Substitutions in a minibinder designed against YtxJ

The target was the bacillithiol system redox-active protein YtxJ from Bacteroidota.

Target sequence: MNWIKITSLKDWEAAKEKSFQNTIIIFKHSTTCSISLATLARFERQWNNEKPENIDAYFLDLLSFRPISNQIALDTAVTHQSPQLIVIKNGSAIYNASHNGINVEDIIEM

Starting binder sequence: SLTVEQKLAQAKRNFKRMKRDAKPGLKSDKAKARARVAKVRAAGGKTAAGKAKIAEIRADMAENVQSHKIFNKRDPINYARKKRKIREEGRLNS

In silico complex, binder last:
């Protein structure tokens, strides 16, 4: 699975703009949290099995970039959770899930 | 493609594994945070930079603890929702 990393507010703006061409997902991950690690590993296995088309996958490291997570929450009106998946289409969040509610199967039909 | 019963069994295995691993995982996360603090102290924990780094490590661990609390509360609810979704999709595709 090939993640596109968000490491600046400019990266977030570019991802939001890309959502007008393809559906995007943002995975918020805490690198020091075992719950987040387990959730990410499960999501990556599901992704490799389903291999969704026309979805761009973005990754946010919450340990390093918490202010960007807060800006995403403001822009999307989706309250920050850790771990969290947000699905964005045409600049708007159309779905979110956290923890073990995060499943690739739930997003491939969007 | 998996049957409804196979999907339910897979969801149950995942729920049991995550539930089993949650408490040891938190314990390990706390131990790693303590080790990180100890390294900063050995390298100059009383300097302004050392104090700031220790505060950062402790704040990250506090959010980790909160994430584990949310997980413990929500995990059974999300599992119940996953089971209902699997059964409903099975009825629609039958």
């Amino acid at each position: 699975m090939n993640w596109i990393k968000i490491t600046s507010l400019k990266d977030w703006e570019a991802a939001k703009e890309k959502s007008f061409q393809n559906t995007i997902i943002i995975f918020k991950h805490s690198t020091t949290c075992s719950i987040s690690l387990a959730t990410l590993a499960r999501f990556e296995r599901q992704w490799n099995n389903e291999k969704p088309e026309n979805i761009d996958a973005y990754f946010l490291d919450l340990l390093s970039f918490r202010p960007i997570s807060n800006q995403i929450a403001l822009d999307t009106a989706v309250t920050h959770q850790s771990p969290q998946l947000i699905v964005i289409k045409n600049g708007s969040a159309i779905y979110n899930a956290s923890h073990n509610g995060i499943n690739v199967e739930d997003i491939i039909e969007m | 493609s998996l049957t409804v019963e196979q999907k339910l069994a897979q969801a149950k295995r995942n729920f049991k594994r995550m539930k089993r691993d949650a408490k040891p995982g938190l314990k390990s996360d706390k131990a790693k945070a303590r080790a990180r603090v100890a390294k900063v102290r050995a390298a100059g924990g009383k300097t302004a930079a050392g104090k700031a780094k220790i505060a950062e490590i402790r704040a990250d661990m506090a959010e980790n603890v909160q994430s584990h609390k949310i997980f413990n509360k929500r995990d059974p609810i999300n599992y119940a929702r996953k089971k209902r979704k699997i059964r409903e999709e099975g009825r629609l595709n039958s």

All structures and outcomes here were computed by a predictive model, and none was measured in the laboratory.

The first mutant changed Asp75 to Leu and Asn78 to Ala in the binder's second helix, and it ranked far lower than the starting design, which served as the reference. Both original side chains had hydrogen-bonded to Asn100 in a target loop, and Asn78 had also rested against it. Neither replacement has a polar side chain, and the model found no reliable placement for the binder. Lost bonding to Asn100 may have been responsible, although the two substitutions could not be judged separately.

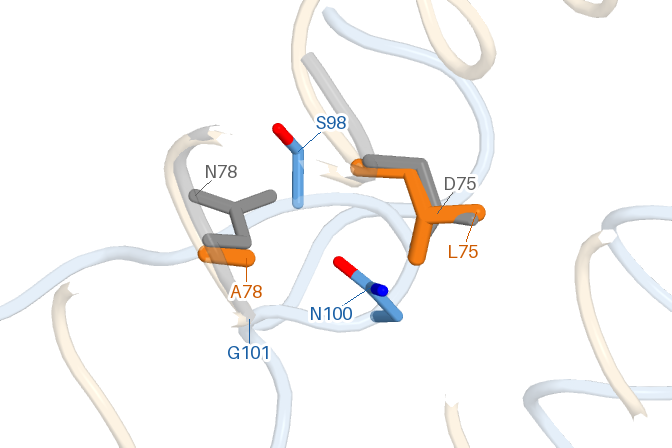
Asp75 to Leu and Asn78 to Ala, overlaid on the reference pose near target Ser98, Asn100 and Gly101, with old side chains in gray, new ones in orange and target residues in blue. Dashes in these pictures mark polar contacts in a single prediction; the text follows the consensus of the predictions, so the two can differ.

Changing Phe71 to Arg and Glu89 to Leu made the binder much less likely to bind, by the model. Phe71 had lain against target Ile35, while Glu89 had sat near the like charge of target Glu105. The mutant could not be docked with confidence. Any relief from removing the acid was evidently insufficient, and a charged arginine was plausibly a poor partner for the nonpolar isoleucine.

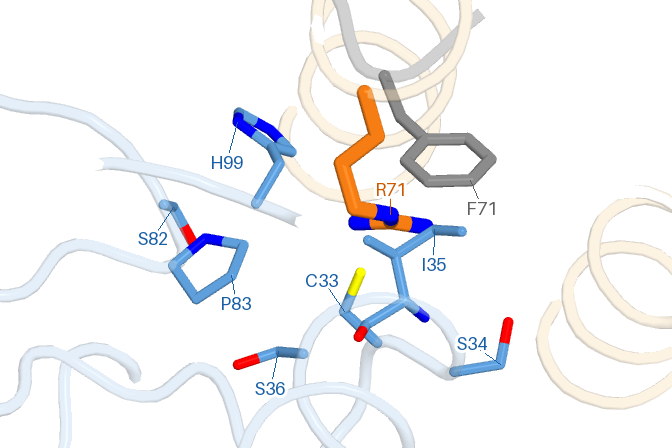
Phe71 to Arg, overlaid on the reference pose near target Ser34, Ile35 and His99.

With Phe71 to Tyr and Asp75 to Leu, the binder ranked far higher. Tyr71 kept the aromatic contact with target Ile35, also reached target Asn100, and formed a hydrogen bond with it involving the backbone. Leu75 gave up the aspartate's hydrogen bond and only grazed Asn100. The pose shifted, bringing binder Met18 against target Arg42, binder Ser67 against Ile35, and binder Asp60 into a salt bridge with target Arg66. Tyrosine may suit this mixed surface because it combines a ring with a polar group, but the gain could not be assigned to either substitution alone. Both were carried forward in the new reference.

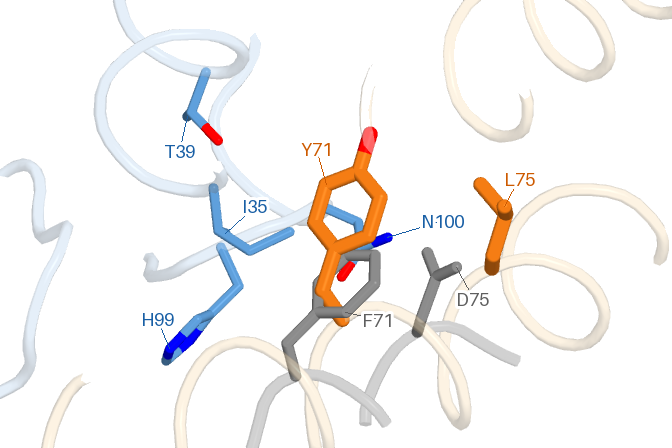
Phe71 to Tyr and Asp75 to Leu beside target Ile35, Thr39, His99 and Asn100.

Substituting Asn78 to Phe sent the binder far down the ranking. In the new reference, Asn78 made only glancing contact with target Asn100 and Gly101, yet the phenylalanine mutant had no dependable pose. So light a contact did not readily explain the loss, though this loop may favor a small polar neighbor over a nonpolar one.

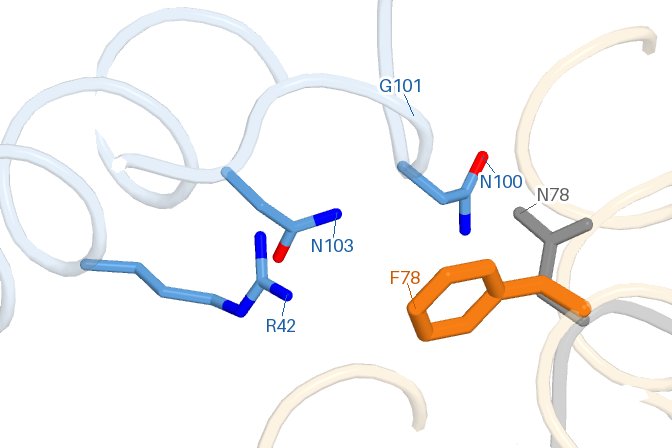
Asn78 to Phe, overlaid on the reference pose near target Arg42, Asn100, Gly101 and Asn103.

Ala22 to Glu, in the binder's first helix, was also far less likely to bind, by the model. The alanine had just brushed target Ile35, and with glutamate the placement of the binder became uncertain. A longer, charged side chain probably fitted badly beside a hydrophobic residue that the binder's second helix already covered.

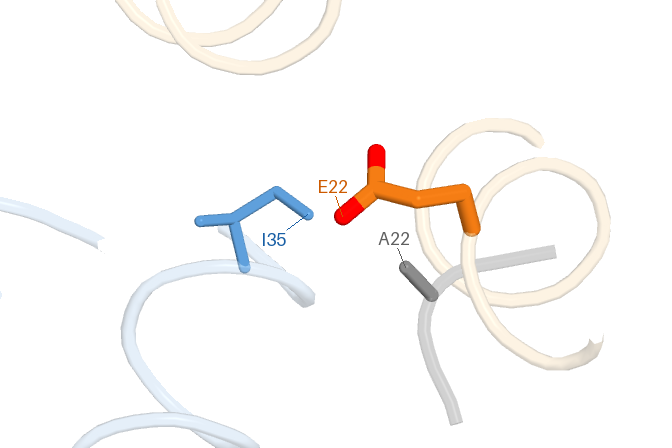
Ala22 to Glu, overlaid on the reference pose next to target Ile35.

A mutant carrying Lys12 to Glu and Met18 to Gln ranked lower than the reference. Binder position 12 had no persistent contact with the target in either form. Met18 had nestled against target Arg42 and Asn100, whereas Gln18 scarcely reached them. The flexible, nonpolar methionine may have been better suited to lying along the arginine side chain, although an indirect effect of the charge reversal at position 12 was not excluded.

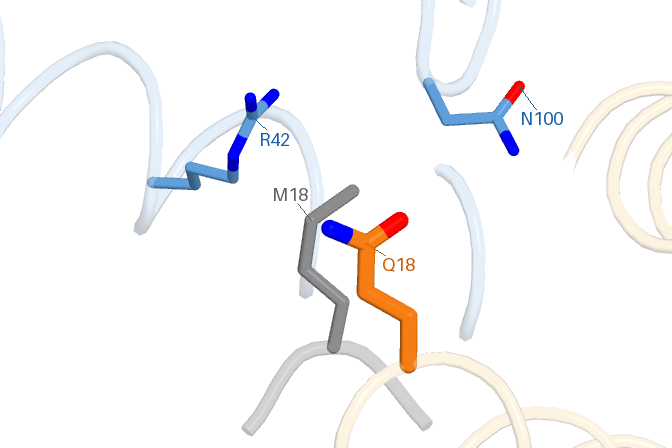
Met18 to Gln beside target Arg42 and Asn100.

The pairing of Asp29 to Asn with Arg74 to Lys ranked far lower. Binder Asp29 had sat against target Cys33 and Ser34, hydrogen-bonding to both the backbone and the side chain of the serine. Binder Arg74 had bonded to target Ser98 and leaned on Asn100. The mutant yielded no trustworthy pose. Although both substitutions looked conservative, asparagine lacks the carboxylate's charge and lysine lacks the broad guanidinium group, so either could have disturbed the hydrogen bonding.

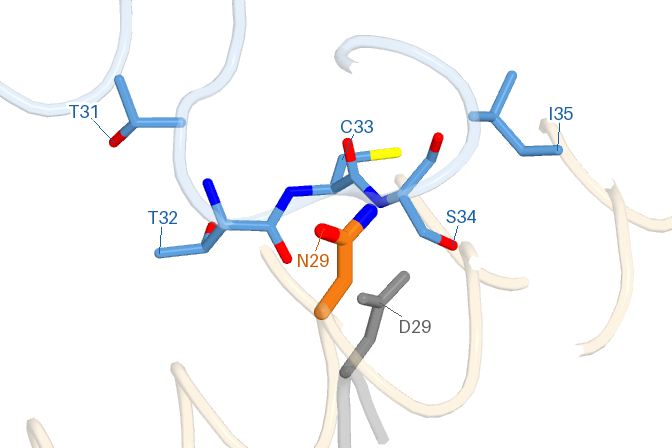
Asp29 to Asn, overlaid on the reference pose along target Thr31 to Ile35.

By the model, Leu26 to Asn together with Asn64 to Lys left the binder much less likely to bind. Binder Leu26 had been only marginally in contact with target Ser34, but binder Asn64 had hydrogen-bonded to the backbone of target Thr32 and rested on Cys33. No convincing complex emerged. A long lysine may have been unable to reproduce the short amide's fit to this loop, and losing the leucine may also have mattered.

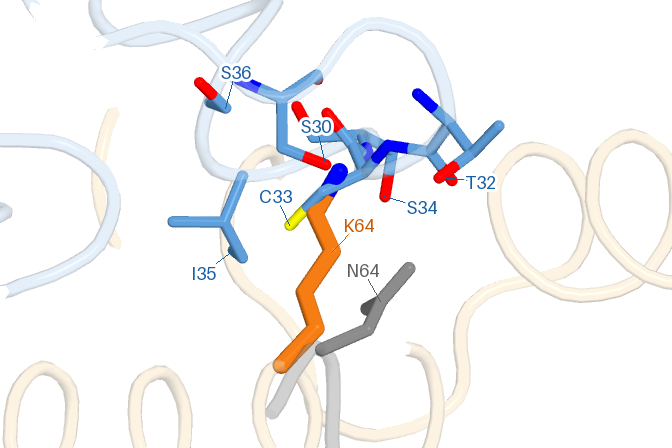
Asn64 to Lys, overlaid on the reference pose near target Thr32, Cys33 and Ser34.

When Glu63 to Tyr was combined with Asn64 to Lys, the ranking fell sharply. Binder Glu63 had formed a salt bridge with target Arg66, hydrogen-bonded to His80 and lain against Ser82. Tyrosine cannot supply that negative charge, and the lysine again removed the amide that had bonded to the target's Thr32 backbone. The model could not settle on a pose, perhaps because neighboring polar anchors were lost together.

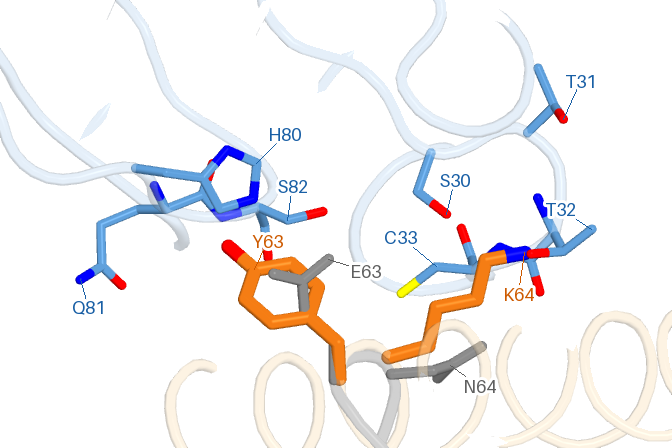
Glu63 to Tyr and Asn64 to Lys, overlaid on the reference pose near target Thr32, Cys33, His80 and Ser82.

Arg74 to Asn with Asn78 to Leu ranked well below the reference, by a large margin. Asparagine was probably too short to reach target Ser98 and cover Asn100 as the arginine had, while leucine put a nonpolar group where Asn78 had skimmed target Asn100 and Gly101. Neither possibility could be checked, because the predicted placement was unreliable.

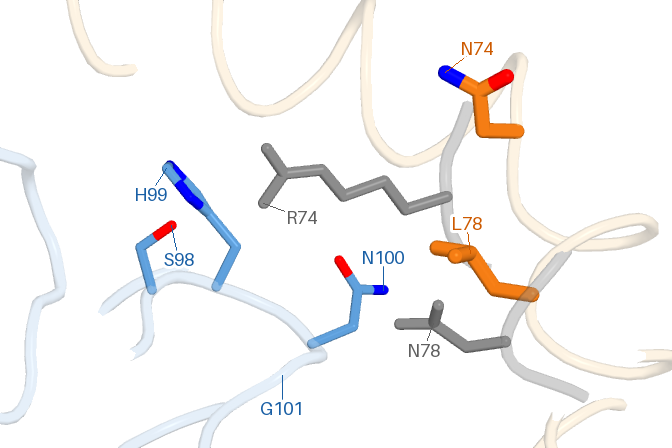
Arg74 to Asn and Asn78 to Leu, overlaid on the reference pose along target Ser98 to Gly101.

The single substitution Tyr71 to Asn made binding far less likely, by the model. The binder adopted a different pose, in which Asn71 lay against target His80 and hydrogen-bonded to its backbone and to Gln81. These contacts did not make up for those the tyrosine had made with target Ile35 and Asn100. The result suggested that an aromatic ring at position 71 helped to hold the binder over Ile35.

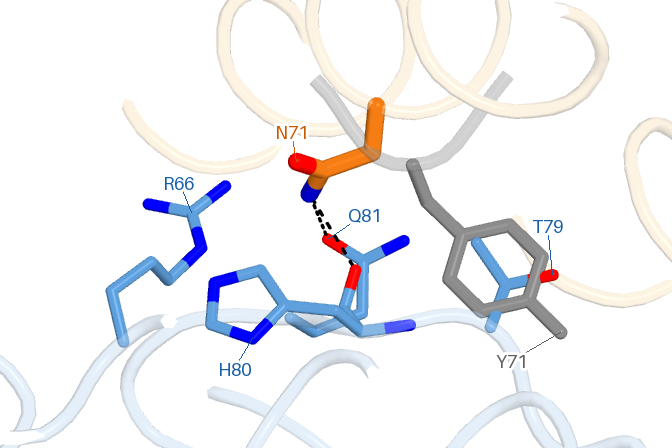
Tyr71 to Asn near target Arg66, Thr79, His80 and Gln81, with the old binder overlaid on the new pose.

Introducing Arg36 to Trp and Asn64 to Asp lowered the ranking greatly. Binder Arg36 had been at the fringe of target Thr32 and Leu63, whereas Trp36 lay on target Ile35 in a different pose. Asp64 bonded to target His80, leaving the asparagine's former partners, Thr32 and Cys33. The tryptophan may have drawn the binder toward the hydrophobic patch, or the aspartate, which lacks the amide's hydrogen bond donor, may have failed to hold the loop.

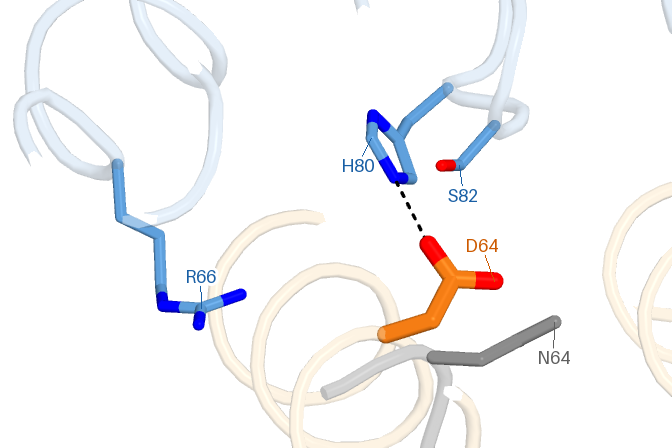
Asn64 to Asp near target Arg66, His80 and Ser82, with the old binder overlaid on the new pose.

Lys82 to Asp, made alone, ranked far lower. The binder's lysine had formed a salt bridge with target Glu105, and the aspartate made no lasting contact. The pose shifted, and binder Met18 and Asp60 lost their respective contacts with target Arg42 and Arg66. Placing an acid opposite an acidic part of the target thus appeared to unsettle even distant parts of the interface.

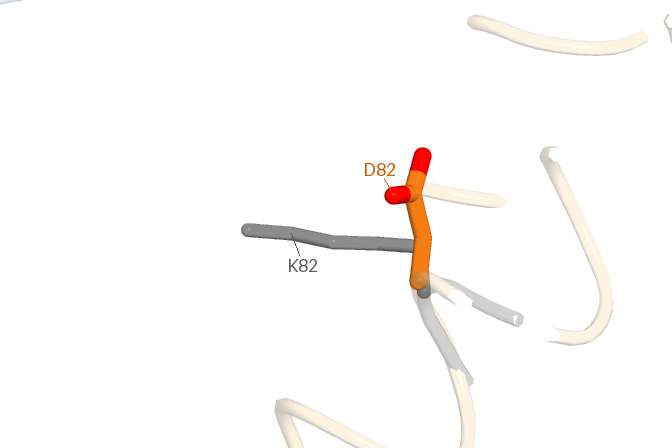
Lys82 to Asp, with the old binder overlaid on the new pose and no target residue near enough to be drawn.

Asp29 to Asn was then tested by itself and was much less likely to bind, by the model. The binder again had no well-defined placement, so this substitution was sufficient for a large loss even with Arg74 intact. Target Ser34 lies at the start of a helix, where a carboxylate can accept hydrogen bonds from both a backbone NH and the serine hydroxyl. A neutral amide of nearly the same shape was presumably a poorer acceptor.

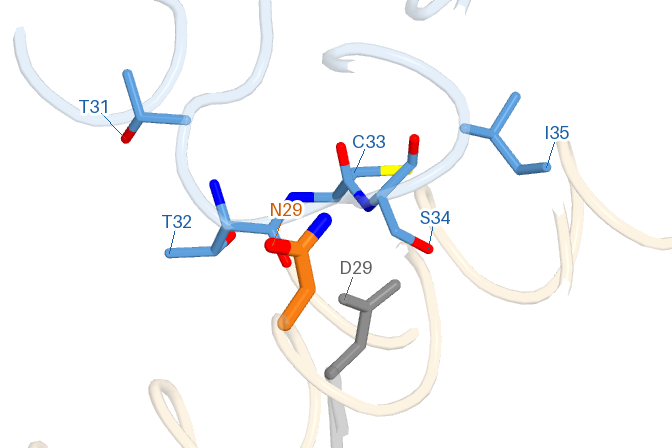
Asp29 to Asn as a single substitution, overlaid on the reference pose near target Thr32, Cys33, Ser34 and Ile35.

A steep drop in rank followed Glu63 to Met. Methionine is similar in length to glutamate but cannot replace its salt bridge with target Arg66 or its hydrogen bond to His80, and the model placed the mutant without confidence. As with the earlier tyrosine, the outcome suggested that this site needed the carboxylate more than it needed bulk.

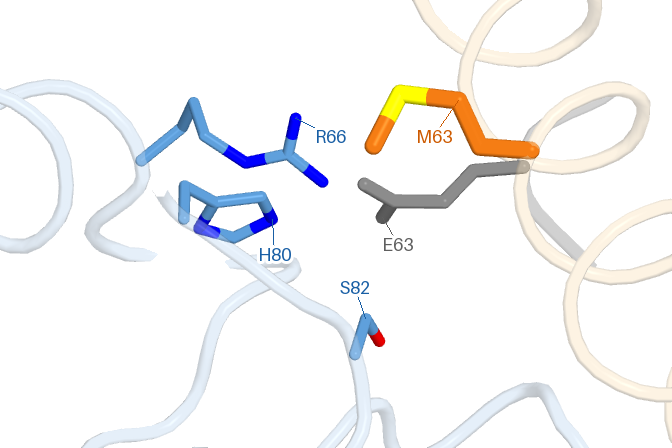
Glu63 to Met, overlaid on the reference pose near target Arg66, His80 and Ser82.

The mutant with His68 to Met and Arg74 to Lys ranked far beneath the reference and gave no credible pose. Binder His68 had both hydrogen-bonded to target Ser34 and contacted Ile35, and methionine could plausibly serve only the nonpolar role. Lysine may also have been a poor stand-in for arginine at target Ser98 and Asn100, but the contribution of each remained unresolved.

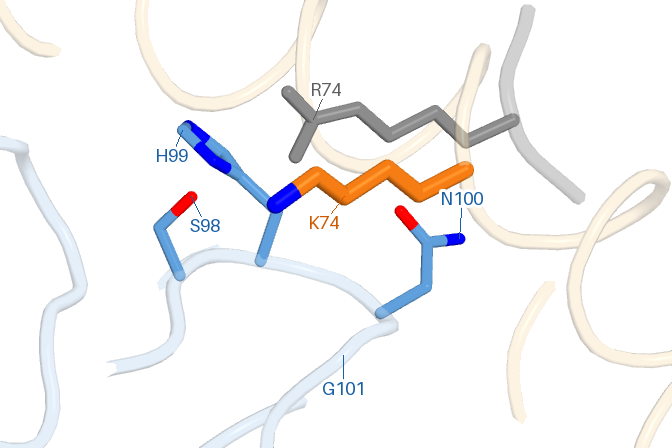
Arg74 to Lys, overlaid on the reference pose along target Ser98 to Gly101.

Ser67 to Asp made the binder more likely to bind, by the model. The serine had touched target Ile35 and hydrogen-bonded to His99 and the backbone of Ser82. The aspartate kept only the His99 bond but now also sat closely against that histidine, a reasonable partner for a carboxylate. Binder Tyr71 gained contact with His99, and binder Leu75 and Asn78 respectively pressed against and bonded to target Asn100, while binder Glu63 lost contact with target Ser82. Closer seating on the His99 and Asn100 loop probably accounted for the gain, and the substitution was retained.

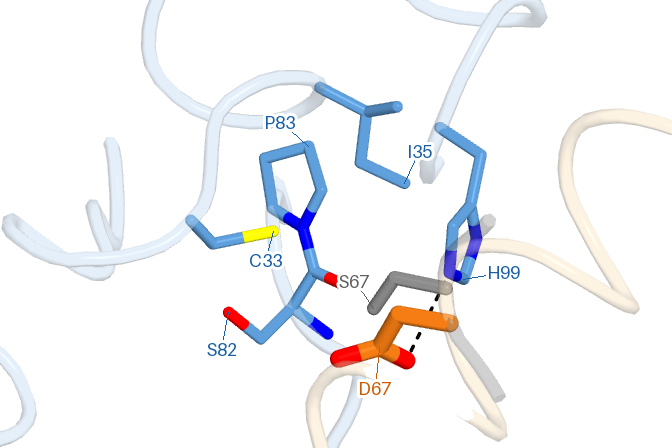
Ser67 to Asp near target Cys33, Ile35, Ser82, Pro83 and His99.

The best design overall carried Ser67 to Asp, Phe71 to Tyr and Asp75 to Leu. It ranked far higher than the starting design, and its interface was predicted with confidence.

Final binder sequence: SLTVEQKLAQAKRNFKRMKRDAKPGLKSDKAKARARVAKVRAAGGKTAAGKAKIAEIRADMAENVQDHKIYNKRLPINYARKKRKIREEGRLNS

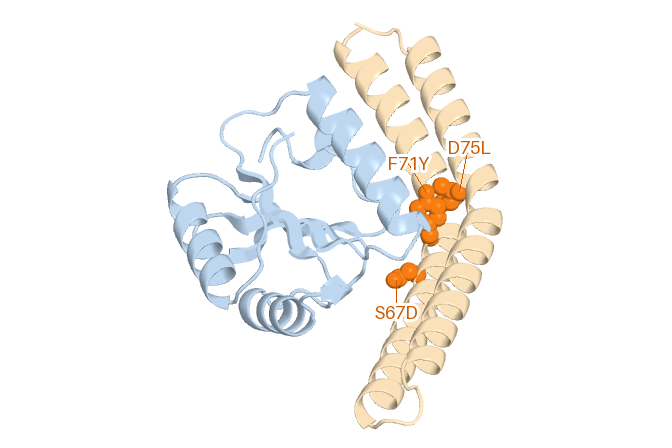
The whole final complex, with the target in pale blue, the binder in pale orange and side chains that differ from the start as orange spheres.

Overall, the predictions favored a binder that covered target Ile35 with an aromatic ring and matched the polar groups around it. Single substitutions supported a tyrosine over a small amide at binder position 71, an aspartate at 29 for target Ser34, a glutamate at 63 for Arg66 and His80, and an aspartate at 67 for His99. They also supported keeping binder Lys82 opposite target Glu105, next to the untested salt bridge from binder Lys85 to target Asp106. Binder Asn64 at the target's Thr32 backbone, His68 at Ser34, Arg74 at Ser98 and Met18 at Arg42 appeared worth keeping, though each was changed only in combination. Beside target Asn100, leucine was accommodated at binder position 75 alongside Tyr71, but every mutant with a nonpolar replacement for Asn78 ranked far lower. The predictions argued against neutralizing binder Asp29 or Glu63, placing an acid opposite target Glu105, and crowding target Ile35 with a charged side chain from position 22.